# Minibinder variants against an AcrR family transcriptional regulator

The target was an AcrR family transcriptional regulator from Actinoplanes.

Target sequence: MAGTGAEDVREAVVRAAIPLLGEFDTLTTARIAGAARVDEAELLAVFADKEAVLRACVTAVTARVAAAMDVDGAVRELESVSVAQPLVARLVEVLGILDDYYRRVRADLGAFEREVITGTVEVPDGSLPSRQDLRVISDLVEVRQAVTRLLEPEAARLRLPAEALAEAFLSLSRVGSRTPAEDREPVPAAQVVDLFLHGALAQSGGDGVHSG

Starting binder sequence: SHMSPKERRKQRFLDYFGLLLVLGAKLNAEDIEQEAADGKSTNAEAAAEAAKELREIADDLAEKVKKNEVKFEDVIMTVRKVMAVLKKYADAQ

All structures and changes in binding described here were predicted by computer, and none was measured experimentally.

## The charged contacts and the binder's third helix

The first variant changed glutamate 30 to tyrosine and aspartate 31 to glutamate in the binder's first helix, where both original residues formed salt bridges with the target's Arg55. Predicted affinity was lower than for the starting design, which remained the template. The complex could not be modelled reliably, so the new contacts were unknown. Removing one negative charge and lengthening the side chain carrying the other may have disrupted the pairing with the arginine.

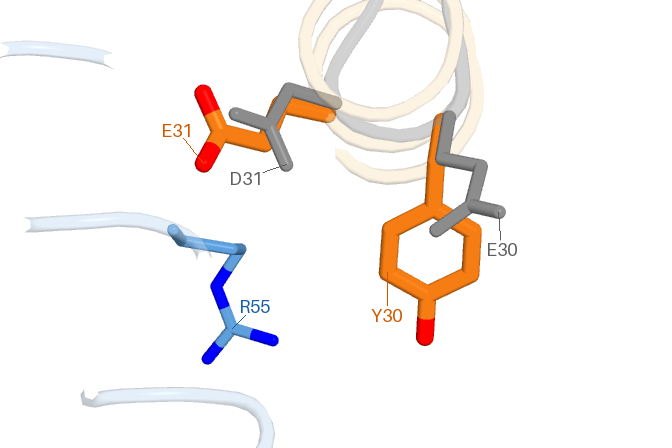
Glutamate 30 to tyrosine and aspartate 31 to glutamate beside the target's Arg55, with old side chains in gray, new ones in orange and the target in blue. Each close-up shows one of several predicted models, with close polar atoms joined by dashes; the discussion ignores those that don't recur across predictions.

In the third helix, phenylalanine 72 was mutated to asparagine. Its ring had rested against the target's Leu109, Leu128, Pro129 and Asp133. This variant was predicted to bind far more weakly, and its placement on the target was uncertain. A small polar amide was probably a poor substitute for an aromatic ring in such largely nonpolar surroundings.

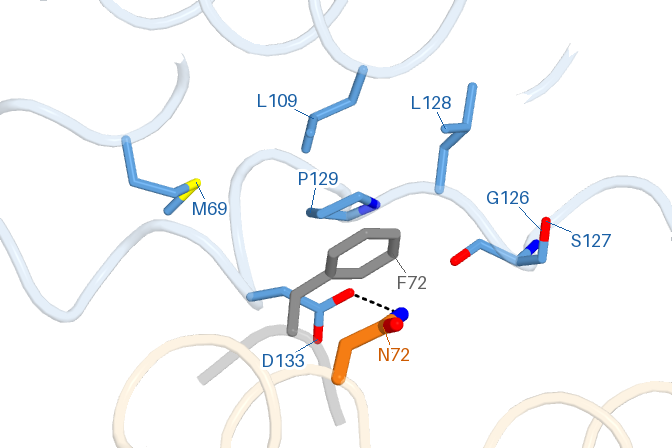
Phenylalanine 72 to asparagine, with the target's Met69, Leu109, Leu128, Pro129 and Asp133.

Further along that helix, arginine 80 was changed to valine. The arginine had formed salt bridges with the target's Asp72 and Glu142 and lain against Leu140. Predicted affinity fell, again without a dependable model of the complex. Valine has neither the reach nor the charge to engage those acidic residues, which could account for the loss.

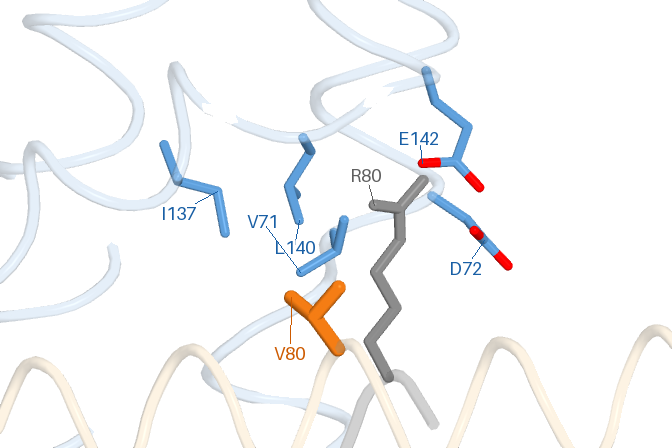
Arginine 80 to valine, near the target's Asp72, Leu140 and Glu142.

## The first helix along the target's helical surface

Leucine 27, which lay against the target's Arg55 and Val58, was mutated to phenylalanine. The variant was predicted to bind more tightly and became the template. Phe27 kept the same partners, and its broad ring may have covered the valine and the arginine's hydrocarbon stem more fully. Elsewhere, the binder's Leu21 met the target's Thr62, while the binder's Leu20 lost contact with the target's Leu21.

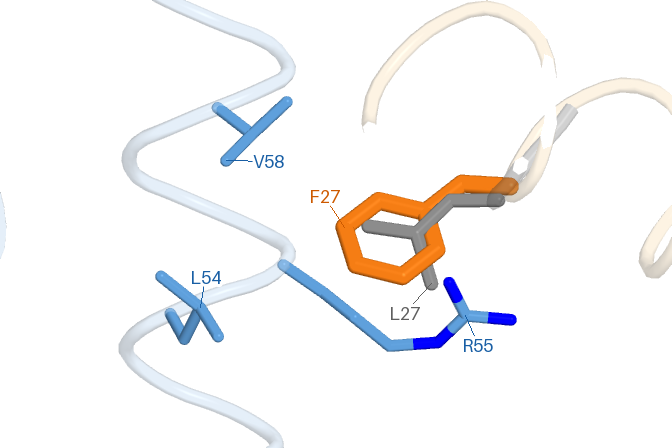
Leucine 27 to phenylalanine, beside the target's Leu54, Arg55 and Val58.

The next mutation was leucine 20 to alanine, at a position touching the target's Val61. Predicted affinity was much higher, and Ala20 joined Phe27 in the template. The alanine still reached Val61. Nearer the start of the helix, the binder's Lys10 and Leu14 gained contact with the target's Leu128, and Lys10 formed a hydrogen bond to the target's Ser130. Leucine had probably been too bulky here, and trimming it may have let the helix settle against the target.

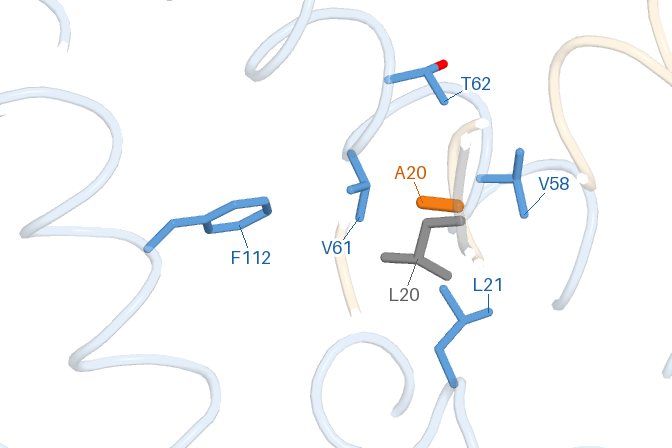
Leucine 20 to alanine, among the target's Leu21, Val58, Val61, Thr62 and Phe112.

Arginine 9 to valine was then combined with alanine 20 to leucine. Arg9 had only grazed the target's Glu113, Ile117 and Ser127, while Ala20 sat on Val61. The pair was predicted to bind far more weakly. Val9 touched the target's Val123, and Leu20 met the target's Leu21 and Val61, but the binder's Lys10, Tyr16 and Phe72 parted from the target's Ser127, Val61 and Val105, respectively. Given the preceding variant, renewed crowding at position 20 was a likely cause, although the effect of Val9 could not be separated.

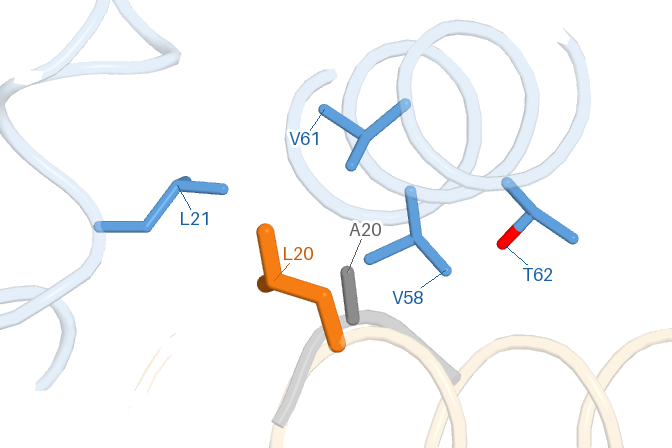
Alanine 20 to leucine, with the target's Leu21, Val58, Val61 and Thr62.

Phenylalanine 13, in contact with the target's Glu113, Val116 and Ile117, was changed to arginine. Predicted affinity was about the same, and the template kept Phe13. Arg13 formed a salt bridge with Glu113 but left the nonpolar partners, and the binder lost the contacts that Lys10 and Leu14 had gained with the target's loop around Leu128. The new charge pair may have roughly offset the lost packing.

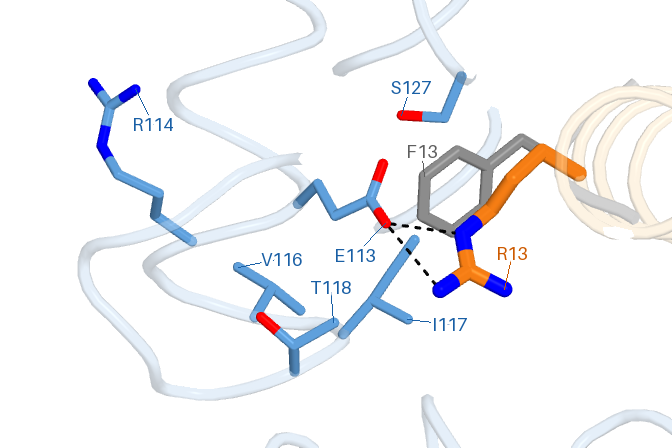
Phenylalanine 13 to arginine, near the target's Glu113, Val116 and Ile117.

## The nonpolar middle of the interface

One variant paired phenylalanine 17 to methionine, in the first helix, with isoleucine 76 to phenylalanine, in the third. Phe17 had touched the target's Val65, Leu109 and Phe112, and Ile76 the target's Met69 and Val71. Predicted affinity was higher, so both mutations were carried forward.

Met17 retained only Val65, whereas Phe76 kept the isoleucine's partners and extended to the target's Val136, Ile137 and Leu140. The binder's Met77 also met Val136, and its Arg9 and Arg12 gained hydrogen bonds to the target's backbone at Ile117 and Thr118, respectively. Lys10 lost its bond to the target's Ser130, and Arg80 its salt bridge to the target's Asp72. The larger ring may have filled spare nonpolar space while the flexible methionine eased the fit, but neither mutation was tested alone.

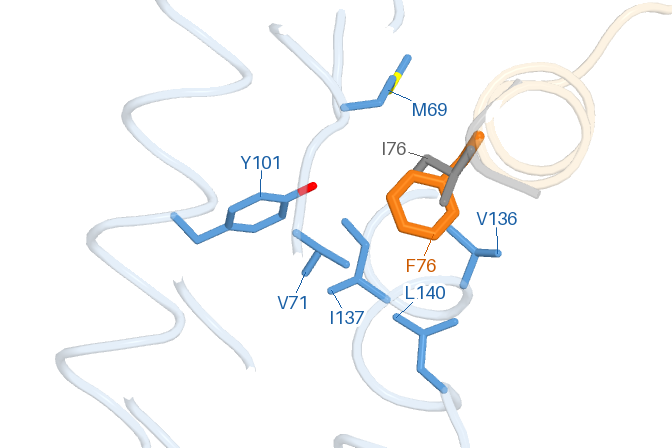
Isoleucine 76 to phenylalanine, among the target's Met69, Val71, Val136, Ile137 and Leu140.

## The first helix beside the target's loops

Proline 5, near the binder's amino terminus and just brushing the target's Val121, was mutated to glutamate. This made little difference to predicted binding and was not kept. Glu5 lay more fully against Val121, but a charged side chain probably gained little from meeting a valine at the rim of the interface.

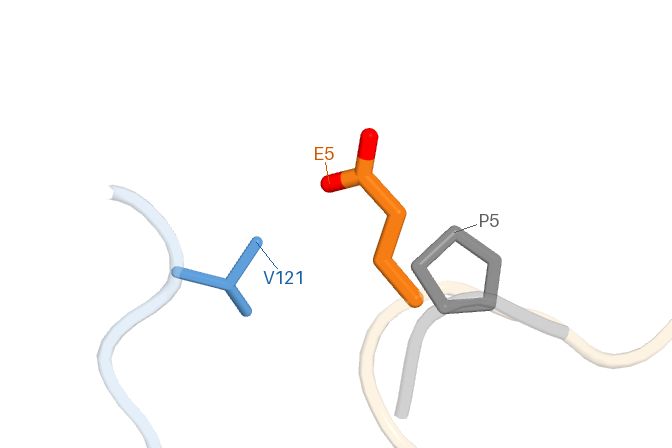
Proline 5 to glutamate, next to the target's Val121.

Leucine 19 to threonine altered a residue in marginal contact with the target's Leu21 and Gly22. Predicted affinity held steady, and the template was unchanged. Thr19 only skimmed the target's Leu21, suggesting that neither side chain contributed much to the interface.

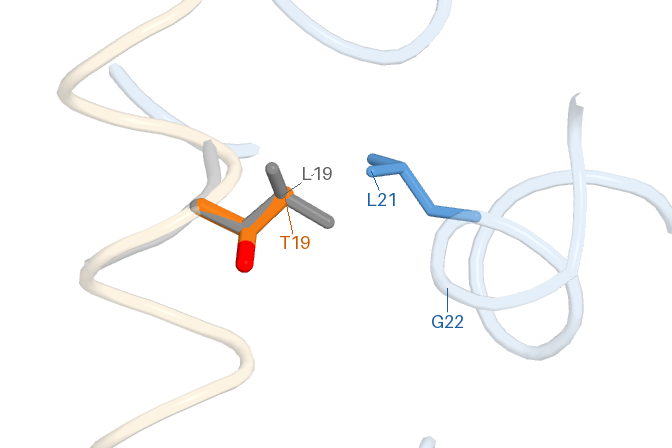
Leucine 19 to threonine, beside the target's Leu21 and Gly22.

Arginine 12 was next changed to methionine. It had leaned on the target's Ile117 and donated a hydrogen bond to the backbone of Thr118. The variant was predicted to bind about as tightly as the template and was set aside. Met12 kept the Ile117 contact without the hydrogen bond, and the binder's Arg9 came against the target's Glu113. Either that bond was worth little or the new packing compensated for it.

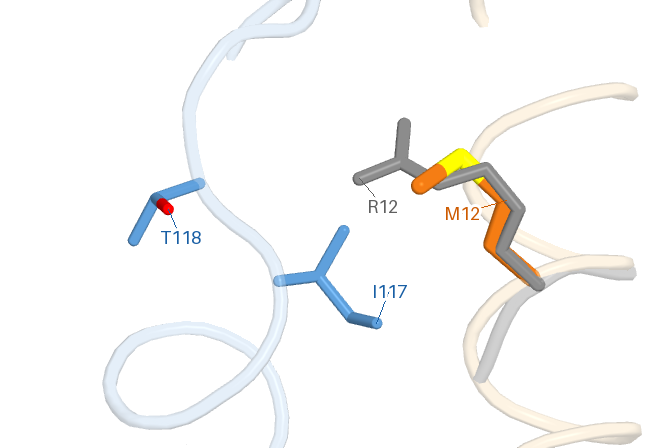
Arginine 12 to methionine, with the target's Ile117 and Thr118.

## The flanks of the interface

Tyrosine 16 was mutated to serine. Its ring had sat among the target's Leu21, Val61, Phe112 and Val116, with a hydrogen bond to the backbone of Ile18. Predicted affinity was lower, so Tyr16 stayed. Ser16 made only glancing contact with the target's Ile117, and the binder's Arg9 and Arg12 lost their bonds to the target's backbone. Serine probably left a nonpolar hollow unfilled, though this variant removed both the ring and the bond to Ile18.

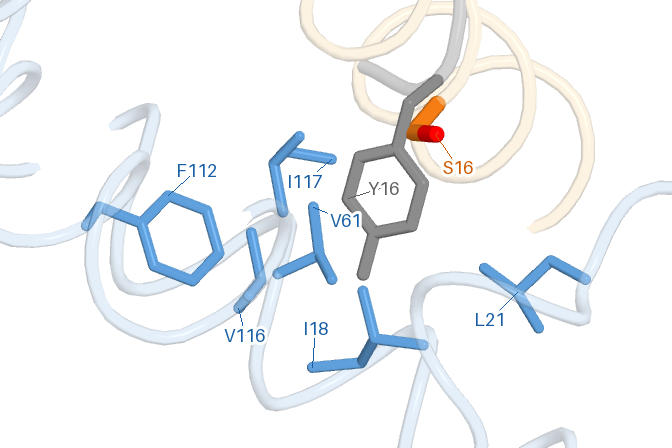
Tyrosine 16 to serine, among the target's Ile18, Leu21, Val61, Phe112, Val116 and Ile117.

On the third helix, valine 79, which rested on the target's Ala66, was changed to serine. There was no clear shift in predicted affinity, and the template retained valine. Ser79 was scarcely in contact with the target's Val65 and Ala66, so the original packing appeared to matter little.

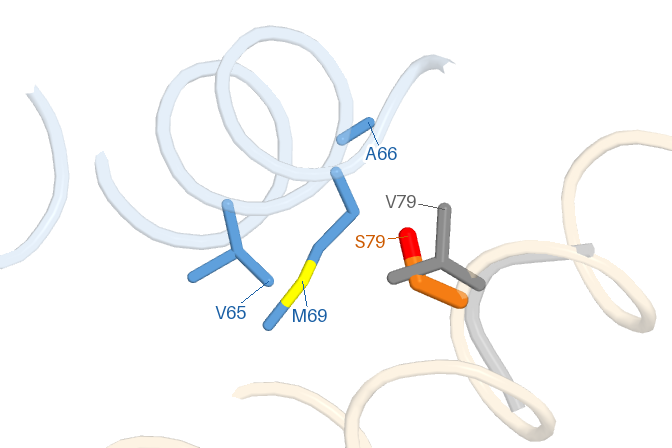
Valine 79 to serine, near the target's Val65, Ala66 and Met69.

Another variant combined lysine 6 to arginine with tyrosine 16 to phenylalanine. Lys6 had lightly touched the target's Val121, Glu122, Val123 and Ser127, while Tyr16 occupied its nonpolar hollow and bonded to the target's Ile18. Predicted affinity was essentially unchanged, and neither mutation was adopted. Arg6 lay against Val123. Phe16 kept the ring's partners and contacted Ile18 without a hydrogen bond. Set beside the serine variant, this suggested that the ring mattered more than the hydroxyl, unless Arg6 was masking a loss.

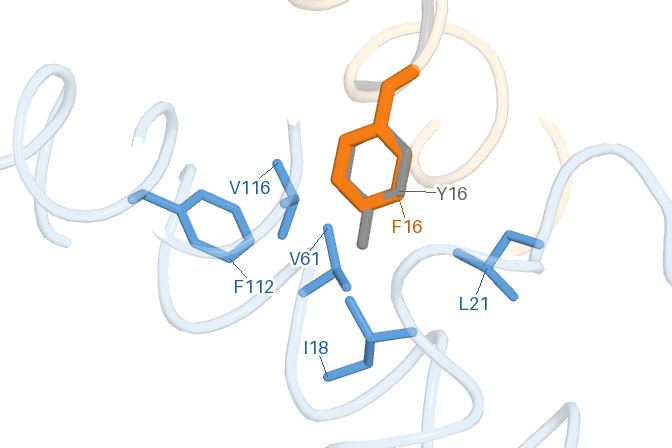
Tyrosine 16 to phenylalanine, with the target's Ile18, Leu21, Val61, Phe112 and Val116.

Lysine 6 to arginine was also made alone, at the same loose contact with the target's loop around Val121. It too was predicted to bind about as tightly as the template and was not retained. Arg6 merely grazed Val121, making it unlikely that it had hidden a substantial cost of removing the Tyr16 hydroxyl.

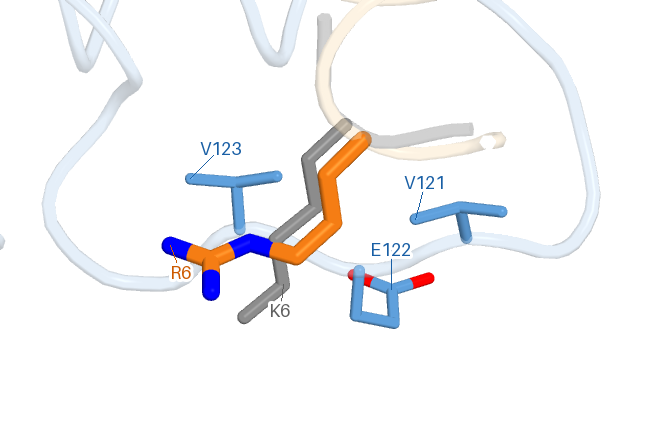
Lysine 6 to arginine, beside the target's Val121, Glu122 and Val123.

## The whole interface

The best design carried phenylalanine 17 to methionine, leucine 20 to alanine, leucine 27 to phenylalanine and isoleucine 76 to phenylalanine. It was predicted to bind far more tightly than the starting design, and its interface was modelled with confidence.

Best binder sequence: SHMSPKERRKQRFLDYMGLALVLGAKFNAEDIEQEAADGKSTNAEAAAEAAKELREIADDLAEKVKKNEVKFEDVFMTVRKVMAVLKKYADAQ

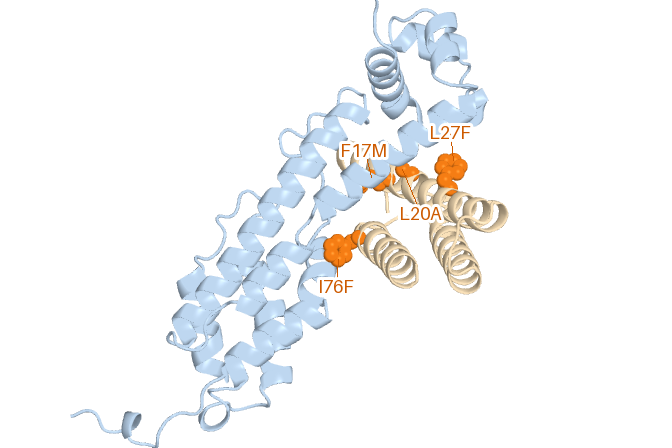
The whole final complex, with the target in pale blue, the binder in pale orange and the side chains that differ from the start as orange spheres.

The predictions favored a binder with aromatic side chains along its first and third helices: tyrosine or phenylalanine at 16 near the target's Phe112, phenylalanine at 27 over the target's Val58, and phenylalanine at 72 against the target's Leu128 and Pro129. Met17 and Phe76 were favored as a pair. At position 20, facing the target's Val61, the small alanine was strongly preferred to leucine.

Around this nonpolar center, the predictions favored complementary charges, with Glu30 and Asp31 together facing the target's Arg55, and Arg80 facing the target's Glu142. Binder positions 5, 6, 12, 13, 19 and 79 tolerated the substitutions tried without clear gain. For predicted affinity, the changes to avoid were bulk at 20, small polar residues at 16 or 72, and disruption of the charge pairs at 30 and 31 or at 80.